The target is a rhodanese-like domain-containing protein from Nitrospinota.

Target sequence: MEHISADELHNRIATLSPEDLILDVRSPSEFNEGHIEGAQNTPHEEVTGEADSLKSHKTVYVHCKMGGRAKIAAEALQGAGLENIVCVSDGGMQRWIDMDWPVVK

Starting nanobody (VHH), numbered sequentially: DVQLVESGGGLVQPGGSLRLSCAASGDTLSNYINGWYRQAPGKQRELVATIFTSGIIFYADSVKGRFTISRDNAKNTVYLQMNSLRPEDTAVYYCNALYIGPDDTATQYWGQGTLVTVSS

Folding the sequences together gives this model.
């Protein structure tokens, strides 16, 4: 499973296709306070309930606030048979906010 | 810090059962995401089962319906009941406690592992 930083996710944002997904595994309240445009929200402990729909994407980028929840969520999705996961395991929305990168509500 | 000690591994015939235990000391296991991982010879370590702090449980597809993870808070112990064992379940099994802090940093604690061999 590929691991990237938040900085690398940001560098890739302009080249993502409609077939790629940014999956935000933070809480709904964290998501509603600000998230990456186009991201979908599924709390980290619930992600395997969406395994079938997540398989239909080319690449699913899993991120959270700082990488901790993203790691366990990505491992659970891999255990559920997904082979298209990229884990944002170094940084996340905190880095996005710190760098003043675009955020939507 | 939490210290983890696994036990219950051994040699078993296909179709047999084993119960693994992970006794914790130094902290309360319910404050952690608790998991079992396994590593077969020549393969990468893989997640087998997890109990999240919310009580939600995950099983890897390869073990779903055969393995059961549980926690006894009074004994500060996590279990893995393994039924209908197959040769492909042969691995070293590791207990894991994962602490996710308020800043979303992750700290993992590992046991030393217990060997499970499924062979006729």
């Amino acid at each position: 499973m590929e691991h990237i930083s938040a900085d690398e996710l940001h560098n890739r944002i302009a080249t993502l296709s409609p077939e790629d997904l940014i999956l935000d595994v933070r809480s709904p309240s964290e998501f509603n306070e600000g998230h990456i445009e186009g991201a979908q929200n599924t709390p980290h402990e619930e992600v395997t309930g969406e395994a079938d729909s997540l398989k239909s994407h080319k690449t699913v980028y899993v991120h959270c606030k700082m990488g901790g929840r993203a790691k366990i969520a990505a491992e659970a999705l891999q255990g559920a048979g997904l082979e298209n996961i990229v884990c944002v395991s170094d940084g996340g929305m905190q880095r996005w906010i710190d760098m003043d990168w675009p955020v939507v509500k | 810090d939490v210290q983890l000690v696994e036990s219950g591994g051994g040699l078993v015939q296909p179709g047999g059962s084993l119960r693994l235990s992970c006794a914790a000391s130094g902290d309360t296991l319910s404050n952690y995401i608790n998991g079992w991982y396994r590593q077969a010879p020549g393969k990468q370590r893989e997640l087998v089962a997890t109990i999240f702090t919310s009580g939600i449980i995950f099983y890897a597809d390869s073990v779903k319906g055969r393995f059961t993870i549980s926690r006894d808070n009074a004994k500060n112990t996590v279990y893995l009941q393994m039924n209908s064992l197959r040769p492909e379940d042969t691995a070293v099994y590791y207990c894991n406690a994962l602490y996710i802090g308020p800043d979303d940093t992750a700290t993992q604690y590992w046991g030393q592992g217990t060997l499970v061999t499924v062979s006729s």

All structures and binding effects here were computed, and none is an experimental finding.

## Candidate 1

For p.Phe58Tyr in CDR2, predicted binding was much lower. Both rings lay against target Thr48, Ala76 and Gly79, and tyrosine added a hydrogen bond to the Ala76 backbone. However, binder Ala60 lost contact with target Gly79, so accommodating the hydroxyl may have cost more than the bond returned. The starting design remained the parent.

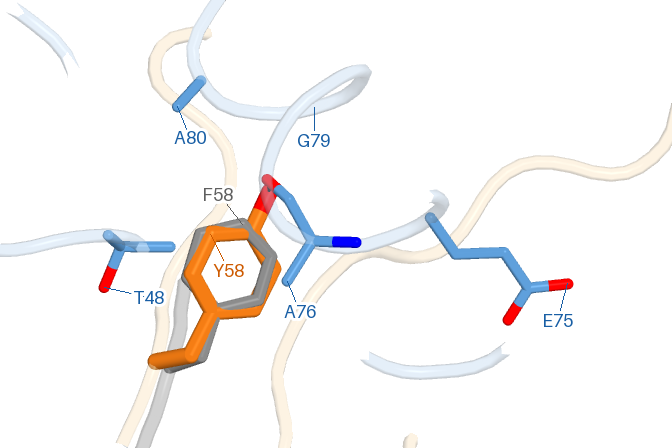
p.Phe58Tyr near target Thr48, Ala76 and Gly79, with the old side chain gray, the new one orange and target residues blue. Only one of the repeated predictions is pictured each time, with dashes for its possible hydrogen bonds; the text goes by what most predictions agree on, which may be fewer bonds.

## Candidate 2

The CDR3 replacement p.Gln108Asp rendered the binder more potent in the prediction. Glutamine had made no lasting contact, whereas aspartate formed a salt bridge with target Lys71. Pairing a negative charge with this helix lysine probably explained the gain, and the candidate became the parent.

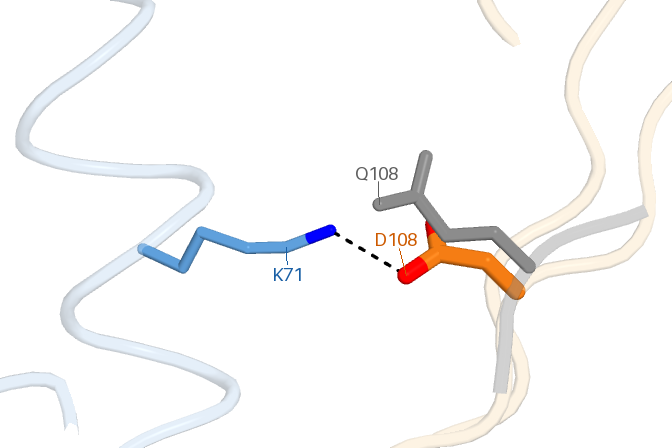
p.Gln108Asp beside target Lys71.

## Candidate 3

Our model suggested that p.Phe58Tyr, now alongside Asp108, hindered recognition of the target. Tyrosine again kept the phenylalanine's contacts and bonded to the target Ala76 backbone, but this time binder Ser54 lost its hydrogen bond to target Glu45. On both backgrounds the extra bond came with a loss elsewhere, and Phe58 was retained.

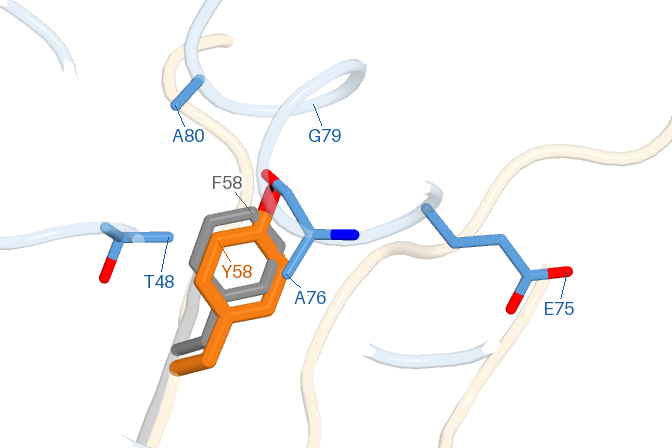
p.Phe58Tyr on the Asp108 parent, near target Thr48, Ala76 and Gly79.

## Candidate 4

For p.Phe58Leu with p.Asp104Tyr in CDR3, computed binding was far lower. Leucine reached target Thr48 but no longer Ala76 or Gly79. Asp104 had hydrogen-bonded to the backbone of target Lys65 and Met66 and formed a salt bridge with Arg69; the uncharged tyrosine merely rested against Glu30, Lys65 and Arg69. Binder Ser54 also lost its bond. Either replacement could have been responsible, and neither was kept.

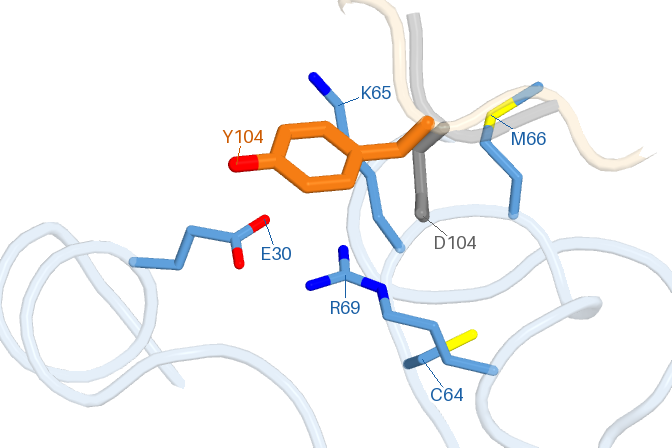
p.Asp104Tyr among target Glu30, Lys65, Met66 and Arg69.

## Candidate 5

Together, p.Ile100Asp and p.Ala106Asn in CDR3 left the binder's predicted potency about the same. Ile100 had leaned on target Arg69, which aspartate only grazed. Where Ala106 had hardly reached the target, asparagine hydrogen-bonded to Lys71 and the Ser89 backbone. Binder Thr50 gained contact with target Ile72, and target Lys65 exchanged binder Asp104 for Pro102 and Asp103 as partners. Gains and losses may have cancelled, and the parent stood.

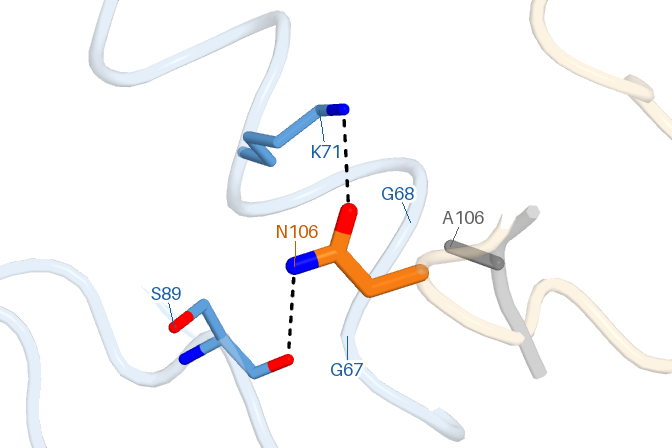
p.Ala106Asn near target Gly68, Lys71 and Ser89, with the old binder laid onto the new pose.

## Candidate 6

The model suggested that p.Phe52Gly in CDR2 severely hindered recognition. The phenylalanine ring had spanned target His44, Glu45 and Ile72, and glycine has no side chain to fill that space. The variant could not be placed reliably on the target, so its contacts were uncertain. It was dropped.

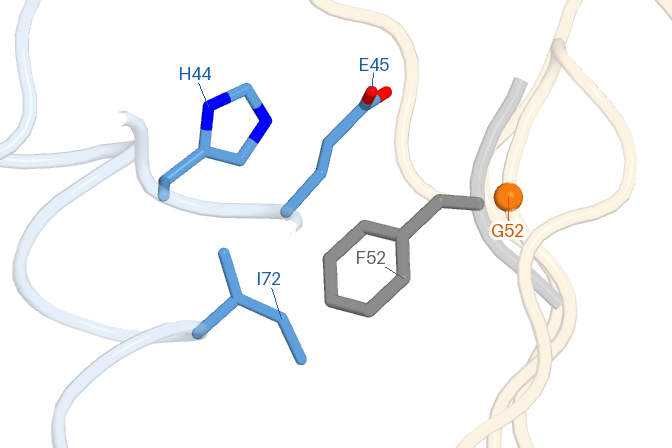
p.Phe52Gly near target His44, Glu45 and Ile72, with the variant laid onto the earlier design's pose.

## Candidate 7

For p.Leu98Tyr with p.Ala106Gly, both in CDR3, predicted binding was higher. Leucine had touched only target Ile72, whereas tyrosine covered Gly68, Lys71 and Ile72 and hydrogen-bonded to the Gly68 backbone. Gly106, like alanine, just brushed target Gly68, while binder Ile100 and Thr105 gained contact with target Gly68 and Met66, respectively. The ring plausibly filled more of the helix surface and glycine may have let the loop settle closer, but their shares were not separated. Both entered the new parent.

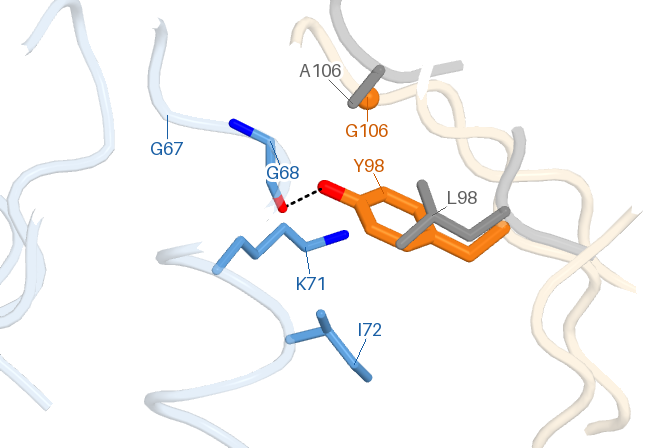
p.Leu98Tyr and p.Ala106Gly near target Gly68, Lys71 and Ile72.

## Candidate 8

On this parent, p.Phe52Gly rendered the binder far less potent in the model. Glycine held none of the ring's contacts with target His44, Glu45 and Ile72. Binder Ile56 picked up Glu45, but binder Ser54 lost its bond to that residue and framework Leu47 lost contact with target Ala76. The ring therefore seemed to support its neighbours too, and it stayed.

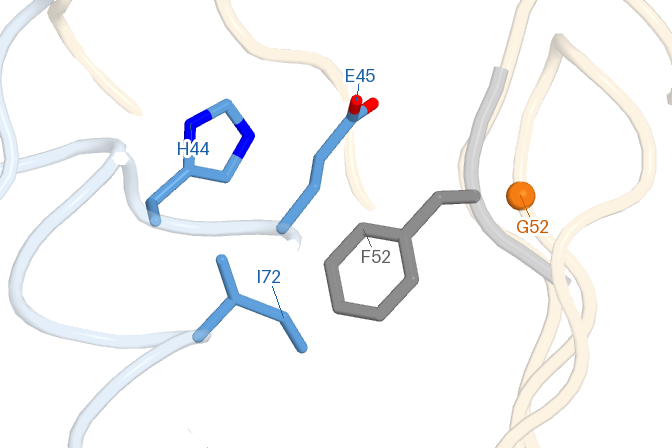
p.Phe52Gly on the Tyr98 parent, near target His44, Glu45 and Ile72.

## Candidate 9

Our model suggested that p.Asp104Glu hindered recognition. Glutamate preserved the salt bridge with target Arg69 and the main-chain bond to Gly68, but lost aspartate's contact with Cys64 and its hydrogen bonds to the backbone of Lys65, Met66 and Arg69. Charge alone was apparently insufficient: an extra methylene probably put the carboxylate out of register with the loop's backbone amides. Asp104 was retained.

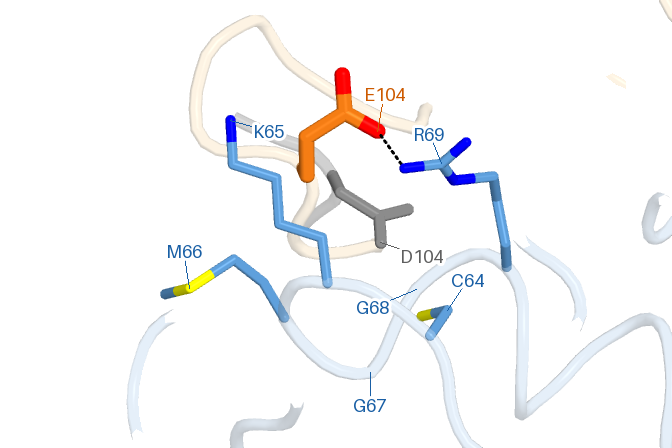
p.Asp104Glu at the target segment from Cys64 to Arg69.

## Candidate 10

For p.Phe52His with p.Asp104Asn, expected binding was much lower. Histidine hydrogen-bonded to target His44 and still touched Glu45, but gave up Ile72. Asparagine, aspartate's neutral counterpart, made a hydrogen bond to target Arg69 instead of a salt bridge and lost the side-chain bonds to the target backbone. Target Glu45 also traded its bond with binder Ser54 for contact with Ile56. Lost hydrophobic contact and lost charge could both have mattered, and the pair was discarded.

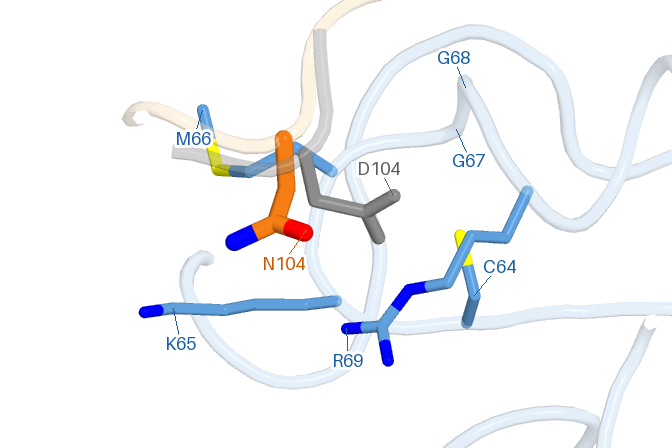
p.Asp104Asn beside target Lys65, Met66, Gly68 and Arg69.

## Candidate 11

The replacement p.Tyr98Lys made the binder far less potent by prediction. Lysine touched only target Ile72, giving up tyrosine's contacts with Gly68 and Lys71 and its backbone hydrogen bond. Binder Ile100 shifted from target Arg69 to Ile72, and binder Ile33 and Leu47 also lost contacts. A flexible, positive side chain near target Lys71 was probably a poor substitute for a ring. Tyr98 stayed.

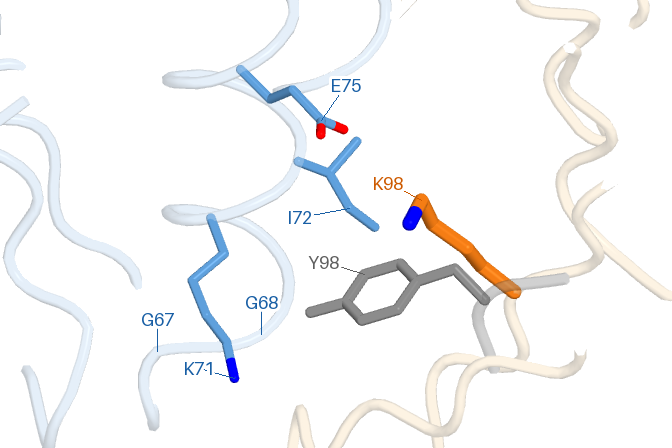
p.Tyr98Lys near target Gly68, Lys71 and Ile72.

## Candidate 12

The model suggested that p.Asp103Ala with p.Gly106Ser greatly hindered recognition. Both CDR3 positions had only marginal contact before and after, so their own contacts did not explain the result. Nearby, binder Ile100 lost contact with target Gly68, Asp104 its main-chain bond to Gly68, and Thr105 its contact with Met66. A change in loop shape was plausible, as was the cost of removing a negative charge near target Lys65. Neither replacement was kept.

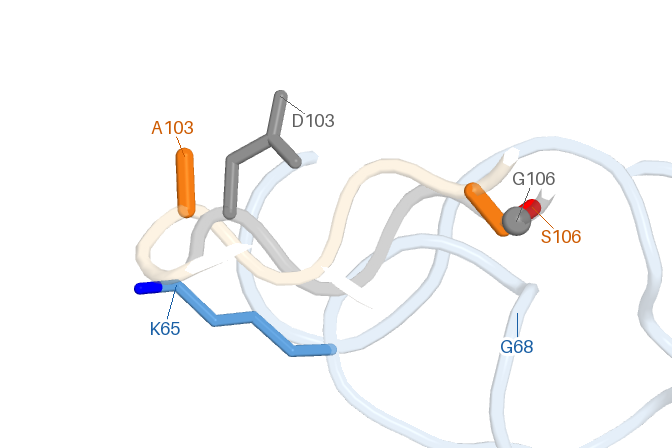
p.Asp103Ala and p.Gly106Ser near target Lys65 and Gly68.

## Candidate 13

For p.Phe58His with p.Tyr98Trp, modelled binding was far lower. Tryptophan reproduced tyrosine's contacts, including the bond to the target Gly68 backbone. Histidine hydrogen-bonded to target Thr48 and the Glue45-side backbone but abandoned Ala76 and Gly79, as leucine had. This pointed toward position 58, although a cost from the bulkier tryptophan could not be excluded. The parent was unchanged.

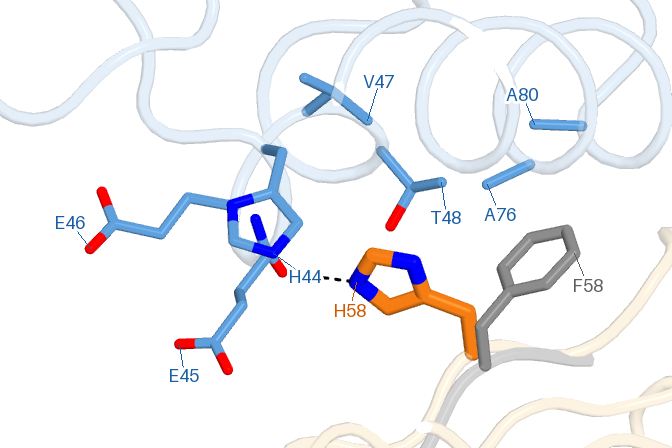
p.Phe58His near target Glu45, Thr48 and Ala76.

## Candidate 14

In the prediction, p.Gly106Leu rendered the binder much less potent. Glycine had scarcely met the target, whereas leucine reached target Ile72, as did binder Ile100. Meanwhile binder Tyr98 lost its hydrogen bond and its contacts with target Gly68 and Lys71. Leucine appeared to crowd out the tyrosine, which could explain why asparagine had been tolerated here when position 98 was still leucine. Gly106 was retained.

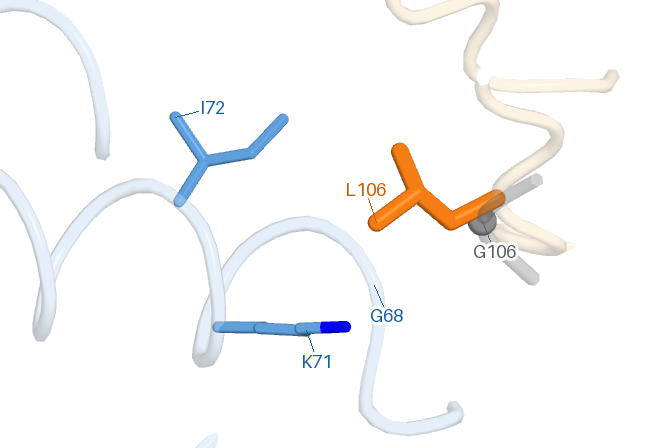
p.Gly106Leu near target Gly68, Lys71 and Ile72.

## Candidate 15

Our model suggested that p.Ser54Asp in CDR2 with p.Pro102Tyr in CDR3 strongly hindered recognition. Serine had hydrogen-bonded to target Glu45, and aspartate instead put a negative charge beside that carboxylate. Proline and tyrosine alike only skimmed target Lys65. Repulsion was the likelier cause, though removing proline may also have loosened CDR3. The pair was not carried forward.

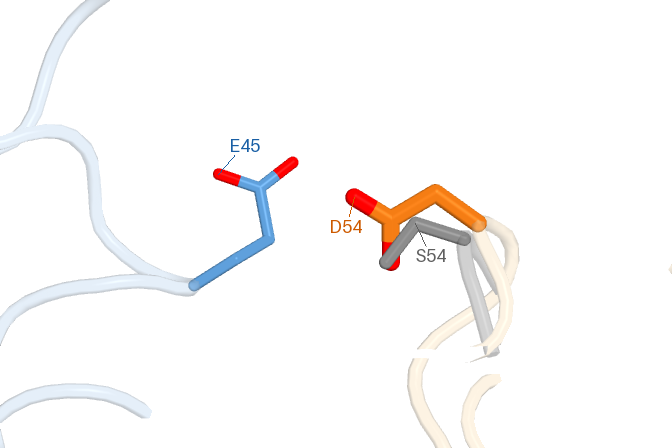
p.Ser54Asp beside target Glu45.

## Candidate 16

For p.Ile100Phe with p.Asp104Ser, predicted binding was much lower. Phenylalanine kept isoleucine's contact with target Arg69 but exchanged Gly68 for His44. Serine hardly reached the target, forfeiting aspartate's salt bridge and hydrogen bonds. New links, including binder Asp103 to target Lys65 and binder Thr105 to the Gly68 backbone, did not compensate. Losing Asp104 probably dominated, though it was not isolated here, and neither replacement was adopted.

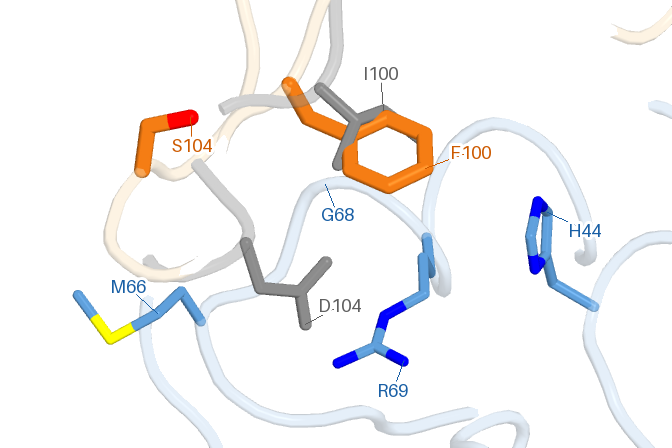
p.Asp104Ser and p.Ile100Phe near target His44, Met66, Gly68 and Arg69, with the old binder laid onto the new pose.

## The final design

Candidate 7 was the best overall, carrying p.Leu98Tyr, p.Ala106Gly and p.Gln108Asp. It was predicted to bind far better than the starting nanobody, with a confidently modelled interface.

Final sequence: DVQLVESGGGLVQPGGSLRLSCAASGDTLSNYINGWYRQAPGKQRELVATIFTSGIIFYADSVKGRFTISRDNAKNTVYLQMNSLRPEDTAVYYCNAYYIGPDDTGTDYWGQGTLVTVSS

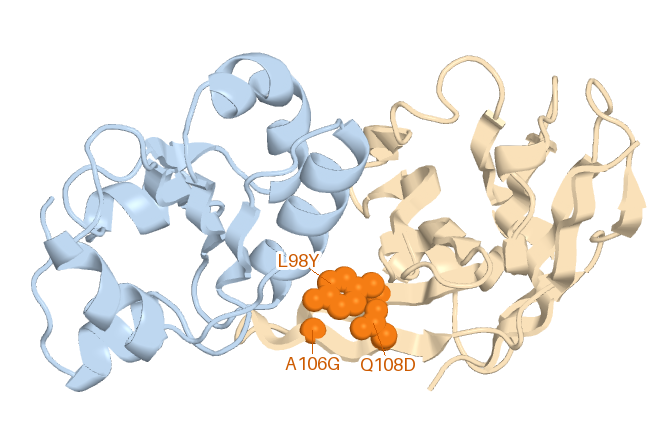
The whole final complex, with the target pale blue, the binder pale orange and side chains that differ from the start as orange spheres.

## What the target wants

The predictions favored short acidic side chains facing the target's basic residues: binder Asp104 against the Cys64 to Arg69 segment, where even glutamate fell short, and Asp108 opposite Lys71. Near the acidic target Glu45, they favored a neutral hydrogen-bond donor such as binder Ser54.

Aromatic rings carried much of the remaining interface: binder Phe52 over target His44, Glu45 and Ile72, Phe58 over Thr48, Ala76 and Gly79, and Tyr98 over Gly68, Lys71 and Ile72, with Gly106 apparently leaving it room. Binder framework residues Tyr37, Leu47, Ala60 and Asp61 met the target from Glu75 to Ala80, but were never varied.

The predictions argued against removing the ring at binder position 52, adding a hydroxyl at 58, lysine at 98, bulk at 106 beside Tyr98 and, less certainly, a negative charge at 54. A new hydrogen bond or hydrophobic contact tended not to help when established contacts were lost with it.